A binder for this site on excisionase from Pseudomonadota faces a mixed chemical problem. Acidic and basic side chains sit among aromatic and aliphatic ones on a surface of helices and loops, so covering the hydrophobic groups risks burying a charge without a partner. The structures and binding outcomes described here are computational estimates, and none has been measured.

Target sequence: MHTTTETTAPNRAPLPPVKRLATIEQVPAMYPFTAAALRDLKFRAHDRTNSRGETIKGNGTGPAGVWIQIGRKVLVDLDAFEAWIDSHRGQ

Starting nanobody: QVQLQESGGGLVQAGGSLRLSCAASGSILRDDSMTWYRQAPGKQREWVATMLSEGFIIYASSVEGRFTLSRDNAKNTVYLQMNSLKPEDTAVYYCNLFRNDQEYWGQGTQVTVSS

Modelled complex:
């Protein structure tokens, strides 16, 4: 797990940042969102086309990097999610 | 199969207010999300506001502070209170319900804001 870095002064370097990731099922323990709410946000993450061929703009969570696909698993990047939440608060 | 019907649209002068209603044909469930979209002529349909599961509400930045979502569970209806309306708010407003990974749309109601 350690990355060896050359350090002369200061005497130690911090570890590389670790991405803060969670599954949709883990997020409700950390934030006031249900799994159902997160599935809705994921569903609308990108622009999509309805049955009439009209473009429906996404909610911005996709371009913001909130959802991370690793194989068949979907994870939430918690830093990106928090930033997205902050930009959409209802004051 | 859920059916949605919007109402309350109309013509209003800039600075005015309107309240849109979205009535669902059955109960609105705890895990449902209720969303308003709008579409101006020649533009993509864009998100306006969502009431997520457990009642958490998020707004598009363009309407923050001016629009307010609420719901009346006894009437299975969601409301969009639109204050301080601007000409750029002119659009057809669509109600949307998300349930079990599927969305349902209303037919839309026209809102026109004149200068």
């Amino acid at each position: 797990m350690h990355t060896t870095t050359e350090t002369t002064a200061p005497n130690r370097a911090p570890l590389p940042p670790v991405k803060r990731l969670a599954t949709i099922e883990q997020v409700p323990a950390m934030y006031p969102f249900t799994a159902a709410a997160l599935r809705d946000l994921k569903f609308r993450a990108h622009d999509r086309t309805n049955s009439r061929g009209e473009t429906i703009k996404g909610n911005g969570t996709g371009p913001a990097g909130v959802w991370i696909q690793i194989g068949r698993k979907v994870l939430v990047d918690l830093d990106a999610f928090e930033a997205w939440i902050d930009s959409h608060r209802g004051q | 199969q859920v059916q949605l019907q919007e109402s309350g649209g109309g013509l209003v002068q800039a600075g005015g207010s309107l309240r849109l209603s979205c009535a669902a044909s059955g109960s609105i469930l705890r895990d449902d999300s209720m969303t308003w979209y709008r579409q101006a002529p020649g533009k993509q349909r864009e998100w306006v506001a969502t009431m997520l599961s457990e009642g958490f509400i998020i707004y598009a930045s363009s309407v923050e502070g001016r629009f307010t979502l609420s719901r009346d569970n006894a009437k299975n209806t969601v409301y969009l209170q639109m204050n301080s309306l601007k000409p750029e708010d002119t659009a057809v407003y669509y109600c949307n319900l998300f349930r079990n990974d599927q969305e349902y749309w209303g037919q839309g109601t026209q809102v026109t804001v004149s200068s």

Residues are numbered sequentially along each chain, not by an antibody scheme. In the starting model, the binder's CDR1 lies by target A36 and D40, CDR2 covers target F33, L41 and W84, and CDR3 meets target F43 and R44. The framework also contributes, running along target T55 to K57. Every substitution is in the binder, and each variant is compared with the baseline, the best design up to that point.

D31->E lengthens a CDR1 acid that rests against target A36. Per the model, it probably does not alter affinity, and the baseline stays. E31 only grazes A36, whose methyl group offers a carboxylate no polar partner at either length.

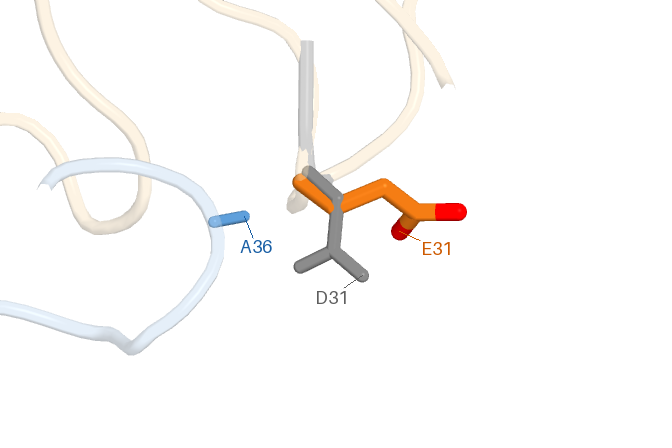
D31->E beside target A36, with the old side chain gray, the new one orange and target residues blue. Only one of the repeated predictions is pictured each time, with dashes for its possible hydrogen bonds; only those that persist from model to model count as bonds in the text.

T35->R replaces a small CDR1 residue in marginal contact with target R44. Compared with the baseline, this binder shows a large predicted loss of affinity and is dropped. It has no reliable placement on the target, so its contacts are unknown, but a long cation beside R44 plausibly brings both crowding and repulsion.

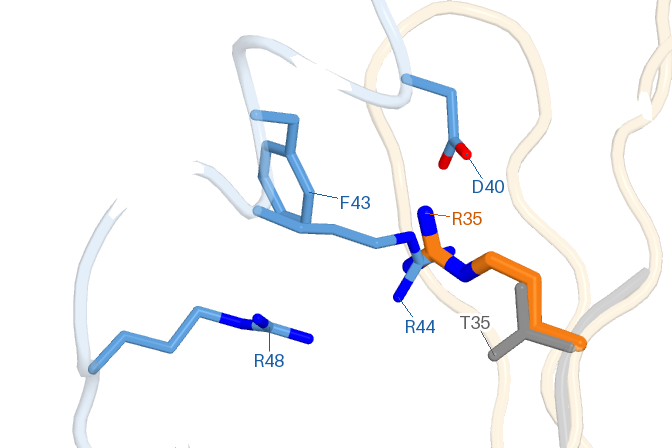
T35->R overlaid on the baseline pose, with target D40, F43, R44 and R48.

N96->I removes a CDR3 amide that hydrogen-bonds to target R44. The variant's modelled grip is far looser, and N96 stays. No dependable complex emerges, probably because a branched hydrocarbon cannot hydrogen-bond to the charged surface it faces.

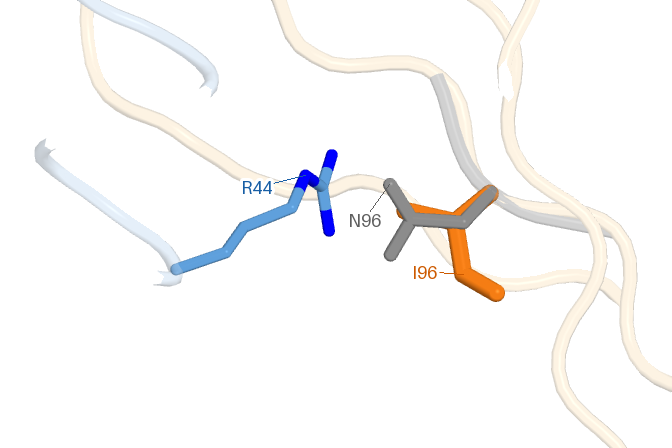
N96->I overlaid on the baseline pose, with target R44.

E103->D shortens a CDR3 acid that lies against target F43 and forms salt bridges with target R44 and R48. The model suggests that this sharply lowers affinity, so E103 is kept. The binding mode becomes uncertain. Since the charge is unchanged, reach is the likely issue: aspartate may be too short to span F43 and meet the arginines.

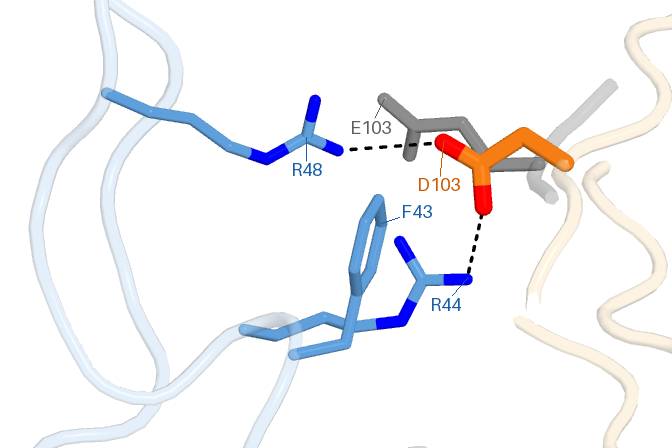
E103->D with target F43, R44 and R48.

T50->Q/I57->L/N96->R changes two CDR2 residues and one in CDR3. T50 grazes target D40, I57 has no steady contact, and N96 bonds to target R44. This binder shows a predicted gain in affinity and becomes the baseline.

Q50 hydrogen-bonds to the target's A37 backbone and touches its L41, while L57 brushes target H88 to G90. R96 forms a salt bridge with target D40, though it also sits near the like charge of R44. Elsewhere, binder S33 gains a hydrogen bond to D40 and binder S53 one to the target's P32 backbone, while binder Y37 loses its bond to R44. Better pairing of D40 may outweigh the costs, but no substitution can be credited alone.

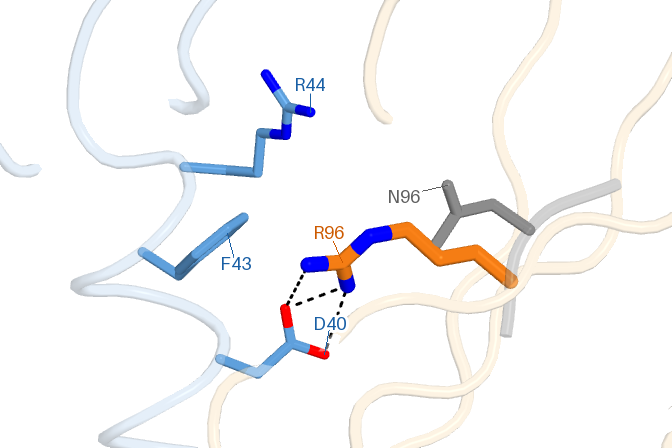
N96->R with target D40, F43 and R44.

D32->F puts an aromatic ring at a CDR1 position with no steady target contact. Its computed grip is much looser, and it is set aside. The model cannot settle on a complex, which the contacts do not explain; the aspartate may help shape the loop.

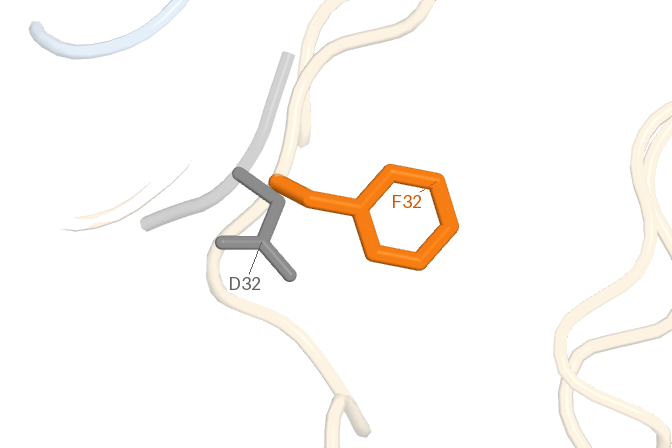
D32->F overlaid on the baseline pose, with no target residue close enough to draw.

I58->V trims a methyl group from a CDR2 residue lying against target W84 and H88. Per the model, it probably boosts affinity, and V58 is carried forward. Valine keeps both contacts, so they do not account for the gain. The smaller branched side chain may simply fit more comfortably against the rings.

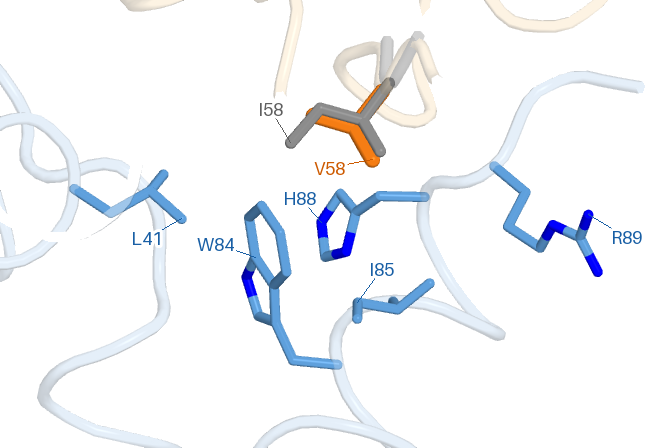
I58->V with target L41, W84, I85, H88 and R89.

D31->Y changes the acid that now only skims target A36. Relative to the baseline, predicted affinity falls steeply, and D31 remains. No credible pose is found. Since glutamate is tolerated here, the ring's bulk or the missing charge may be responsible, though so faint a contact says little.

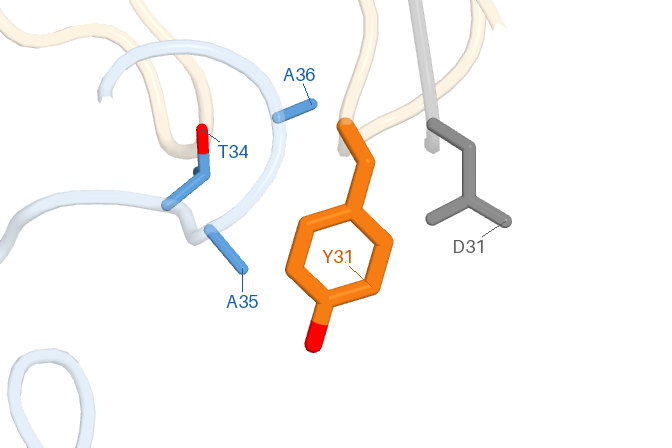
D31->Y overlaid on the baseline pose, with target T34, A35 and A36.

F98->N replaces the CDR3 ring that covers target R39, D40 and F43. The modelled grip is far weaker, so F98 stays. The variant has no trustworthy placement, likely because a small amide cannot supply the broad nonpolar face that phenylalanine presents to this helix.

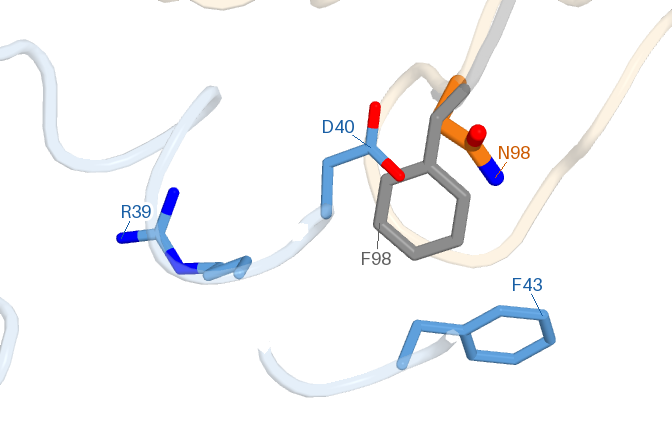
F98->N overlaid on the baseline pose, with target R39, D40 and F43.

D32->N/S33->R/L52->I alters both CDR1 and CDR2. D32 by now grazes target A36, S33 hydrogen-bonds to target D40, and L52 touches target F33 and L41 while pairing backbones with T34. The model points to much lower affinity, and the set is discarded. The pose is unresolved. Arginine could complement D40 in charge but may not fit in a serine's space, although the other two substitutions could also be at fault.

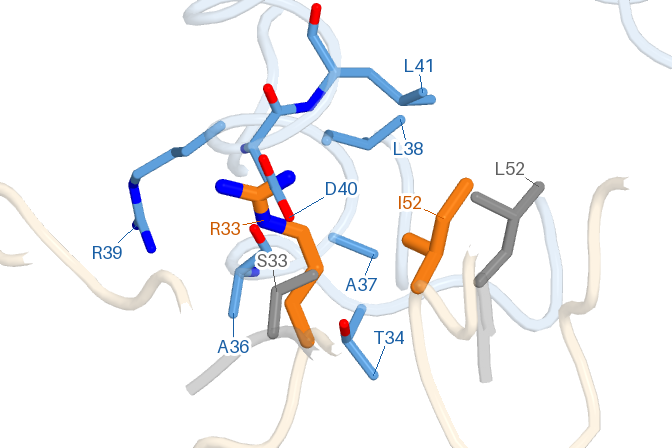
S33->R/L52->I overlaid on the baseline pose, with target residues including T34, A37, D40 and L41.

Y59->H/F98->P/D101->E comes next. Y59 pairs backbones with target H88 and touches G90, F98 covers target R39, D40 and F43, and D101 just reaches F43. This binder shows a large computed loss of affinity and is not kept. No clear complex forms in the model. Losing the F98 ring could suffice, given the asparagine result, and proline may also distort CDR3.

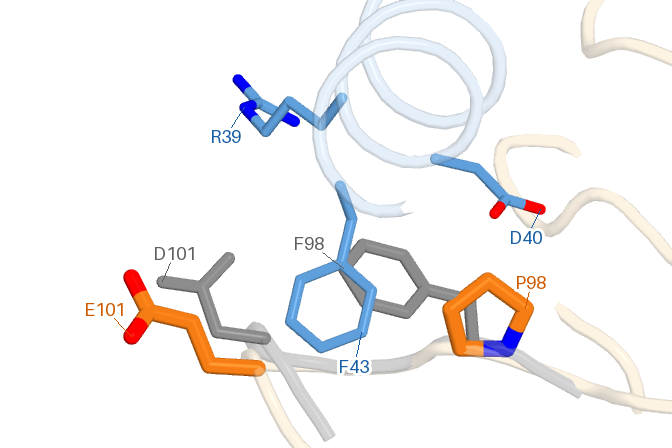
F98->P/D101->E overlaid on the baseline pose, with target R39, D40 and F43.

L52->R/F56->R/V58->A changes three hydrophobic CDR2 residues. L52 contacts target F33 and L41, F56 contacts target F33, I85 and R89, and V58 contacts target W84 and H88. The predicted grip is far looser, and the baseline holds. The binder cannot be placed with confidence. Two cations and a shortened side chain probably suit this largely nonpolar patch poorly, though their effects are not separated.

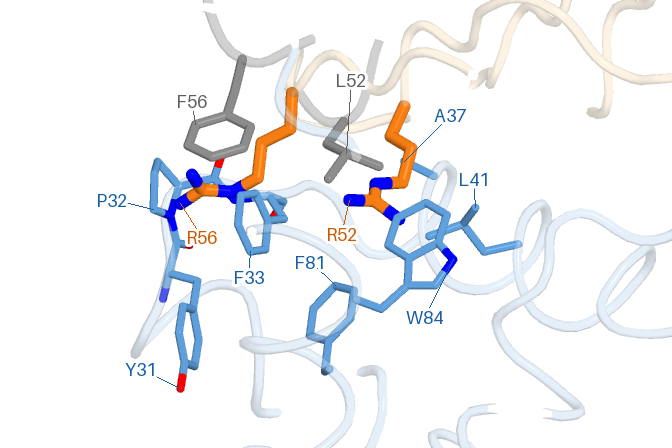
L52->R/F56->R overlaid on the baseline pose, with target residues including P32, F33, L41 and W84.

D32->Y swaps the acid lightly touching target A36 for a phenol. Per the model, it probably lowers affinity greatly, and D32 is retained. As with phenylalanine, the pose is uncertain. An added hydroxyl brings no rescue, consistent with a loop that needs the aspartate or dislikes a large ring.

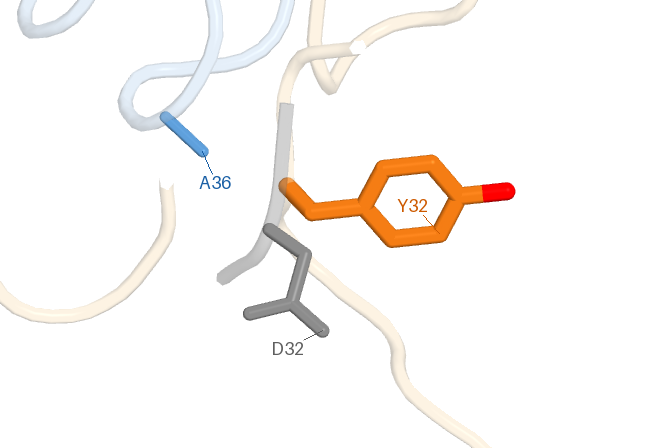
D32->Y overlaid on the baseline pose, with target A36.

D31->E/L52->V/Y59->V lengthens one side chain and shrinks two. D31 skims target A36, L52 lies against target F33 and L41, and Y59 meets target H88 and G90. Compared with the baseline, this binder gains predicted affinity, and all three substitutions are carried forward.

E31 still only skims A36. V52 touches target F33 and A37 and keeps the backbone bond to T34, while V59 preserves tyrosine's contacts, including the backbone bond to H88. Binder F56 shifts from target F33 and I85 to P32, binder V58 picks up F33, and binder F98 loses target R39. Smaller side chains may let CDR2 settle better. The earlier neutral result for D31->E points toward the valines, without isolating either.

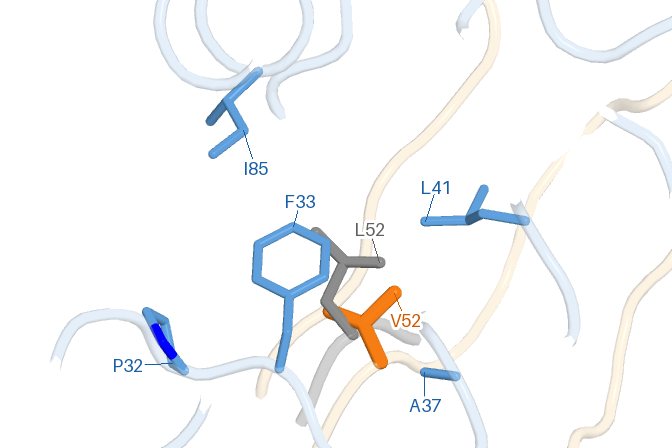
L52->V with target P32, F33, A37, L41 and I85.

F56->S/F98->R/E103->Y replaces F56, which rests on target P32, F98, which covers target D40 and F43, and E103, which touches F43 and pairs with target R44. The modelled grip is much looser, and the variant is dropped. It lacks a reliable pose. Two ring contacts and a salt bridge are disturbed together, and the added cation may be unwelcome near R44.

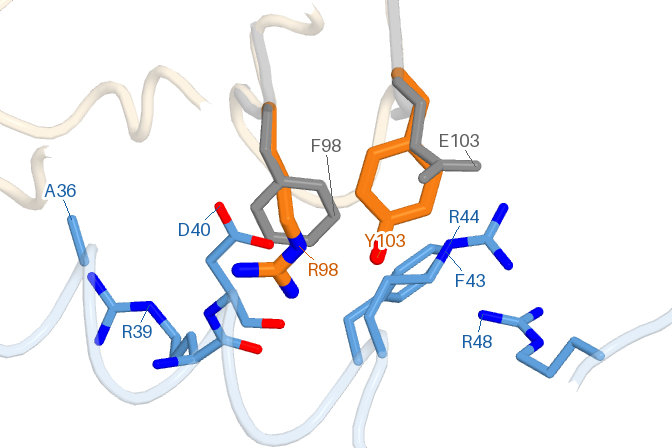
F98->R/E103->Y overlaid on the baseline pose, with target residues including D40, F43, R44 and R48.

V59->Y/R96->K/E103->L changes the residue pairing backbones with target H88, along with the binder's salt-bridge partners for target D40 and R44. The model indicates a severe drop in affinity, so the baseline stands. No convincing complex results. Earlier baselines accommodate Y59, which directs suspicion to CDR3: leucine cannot pair with R44, and lysine offers fewer hydrogen bonds than arginine.

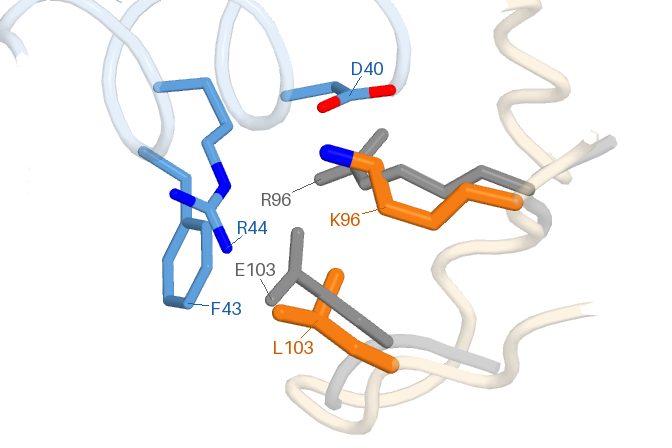
R96->K/E103->L overlaid on the baseline pose, with target D40, F43 and R44.

S53->H/R96->H/D101->W introduces three rings. S53 hydrogen-bonds to the target's P32 backbone, R96 pairs with target D40, and D101 brushes target F43. This binder shows a large predicted loss of affinity and is set aside. Its placement is unclear. Histidine, short and mostly neutral, would probably forfeit the D40 salt bridge, but bulk at the other positions may also matter.

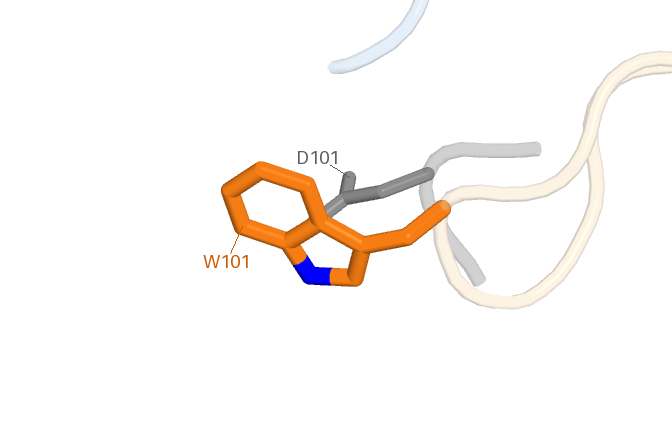
D101->W overlaid on the baseline pose, with no target residue close enough to draw.

V52->L/L57->I/V59->Y restores three starting CDR2 residues. V52 touches target F33 and A37, L57 pairs backbones with target G90 and touches Q91, and V59 meets target H88 and G90. The computed grip is looser, though the fall is less severe than in the preceding variant, and the baseline is kept.

L52 regains target L41, and binder F56 returns from target P32 to F33, I85 and R89. However, I57 bonds to target R89 instead of G90, Y59 loses G90, and binder V58 loses target F33. The restored contacts apparently do not make up for a poorer fit along the target's C-terminal tail, although the three reversions are not separated.

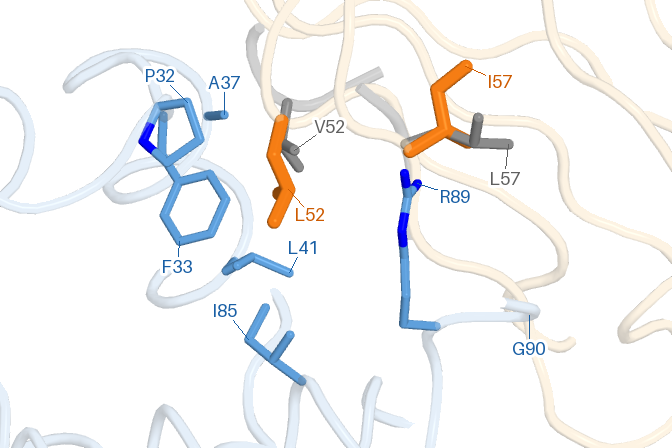
V52->L/L57->I with target residues including F33, A37, L41, R89 and G90.

The best design overall is therefore the baseline reached with D31->E/L52->V/Y59->V, which in full carries D31->E/T50->Q/L52->V/I57->L/I58->V/Y59->V/N96->R. It is predicted to bind far better than the start, with a confidently modelled interface.

Final nanobody: QVQLQESGGGLVQAGGSLRLSCAASGSILREDSMTWYRQAPGKQREWVAQMVSEGFLVVASSVEGRFTLSRDNAKNTVYLQMNSLKPEDTAVYYCRLFRNDQEYWGQGTQVTVSS

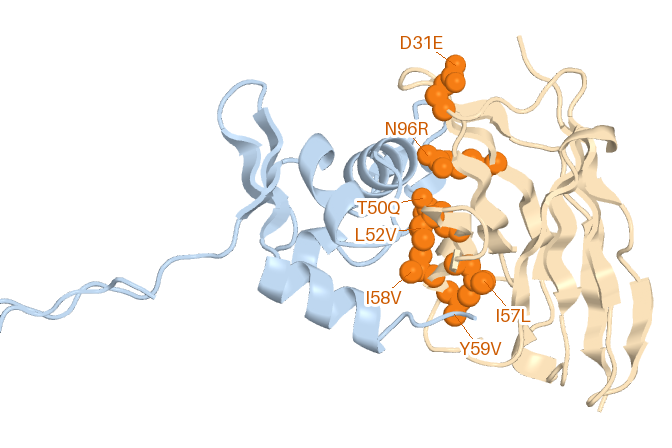
The final complex, with the target pale blue, the binder pale orange and side chains that differ from the start as orange spheres.

The predictions favor a binder that answers both charges on the target's central helix. Target D40 takes hydrogen bonds from small binder residues S33 and T35 and a salt bridge from R96. Target R44 is best served by a full-length glutamate at binder 103, and target F43 by a ring at binder 98.

In CDR2, they favor compact hydrophobic side chains at 52 and 58 against target F33, A37 and W84, with F56 on target P32. Binder Q50 and S53 supply hydrogen bonds to the target backbone, while L57 and V59 pair backbones with the target's tail. The unvaried framework adds Y37, R45 and W105 around target I56, E46 against target K57, and W47 against target W84 and H88.

The modelled losses argue against aromatics at binder 31 or 32, arginine at 35, isoleucine at 96, a shorter acid at 103 and removal of the ring at 98. Placing cations on the target's nonpolar patch also looks unfavorable, though that evidence comes only from combined substitutions.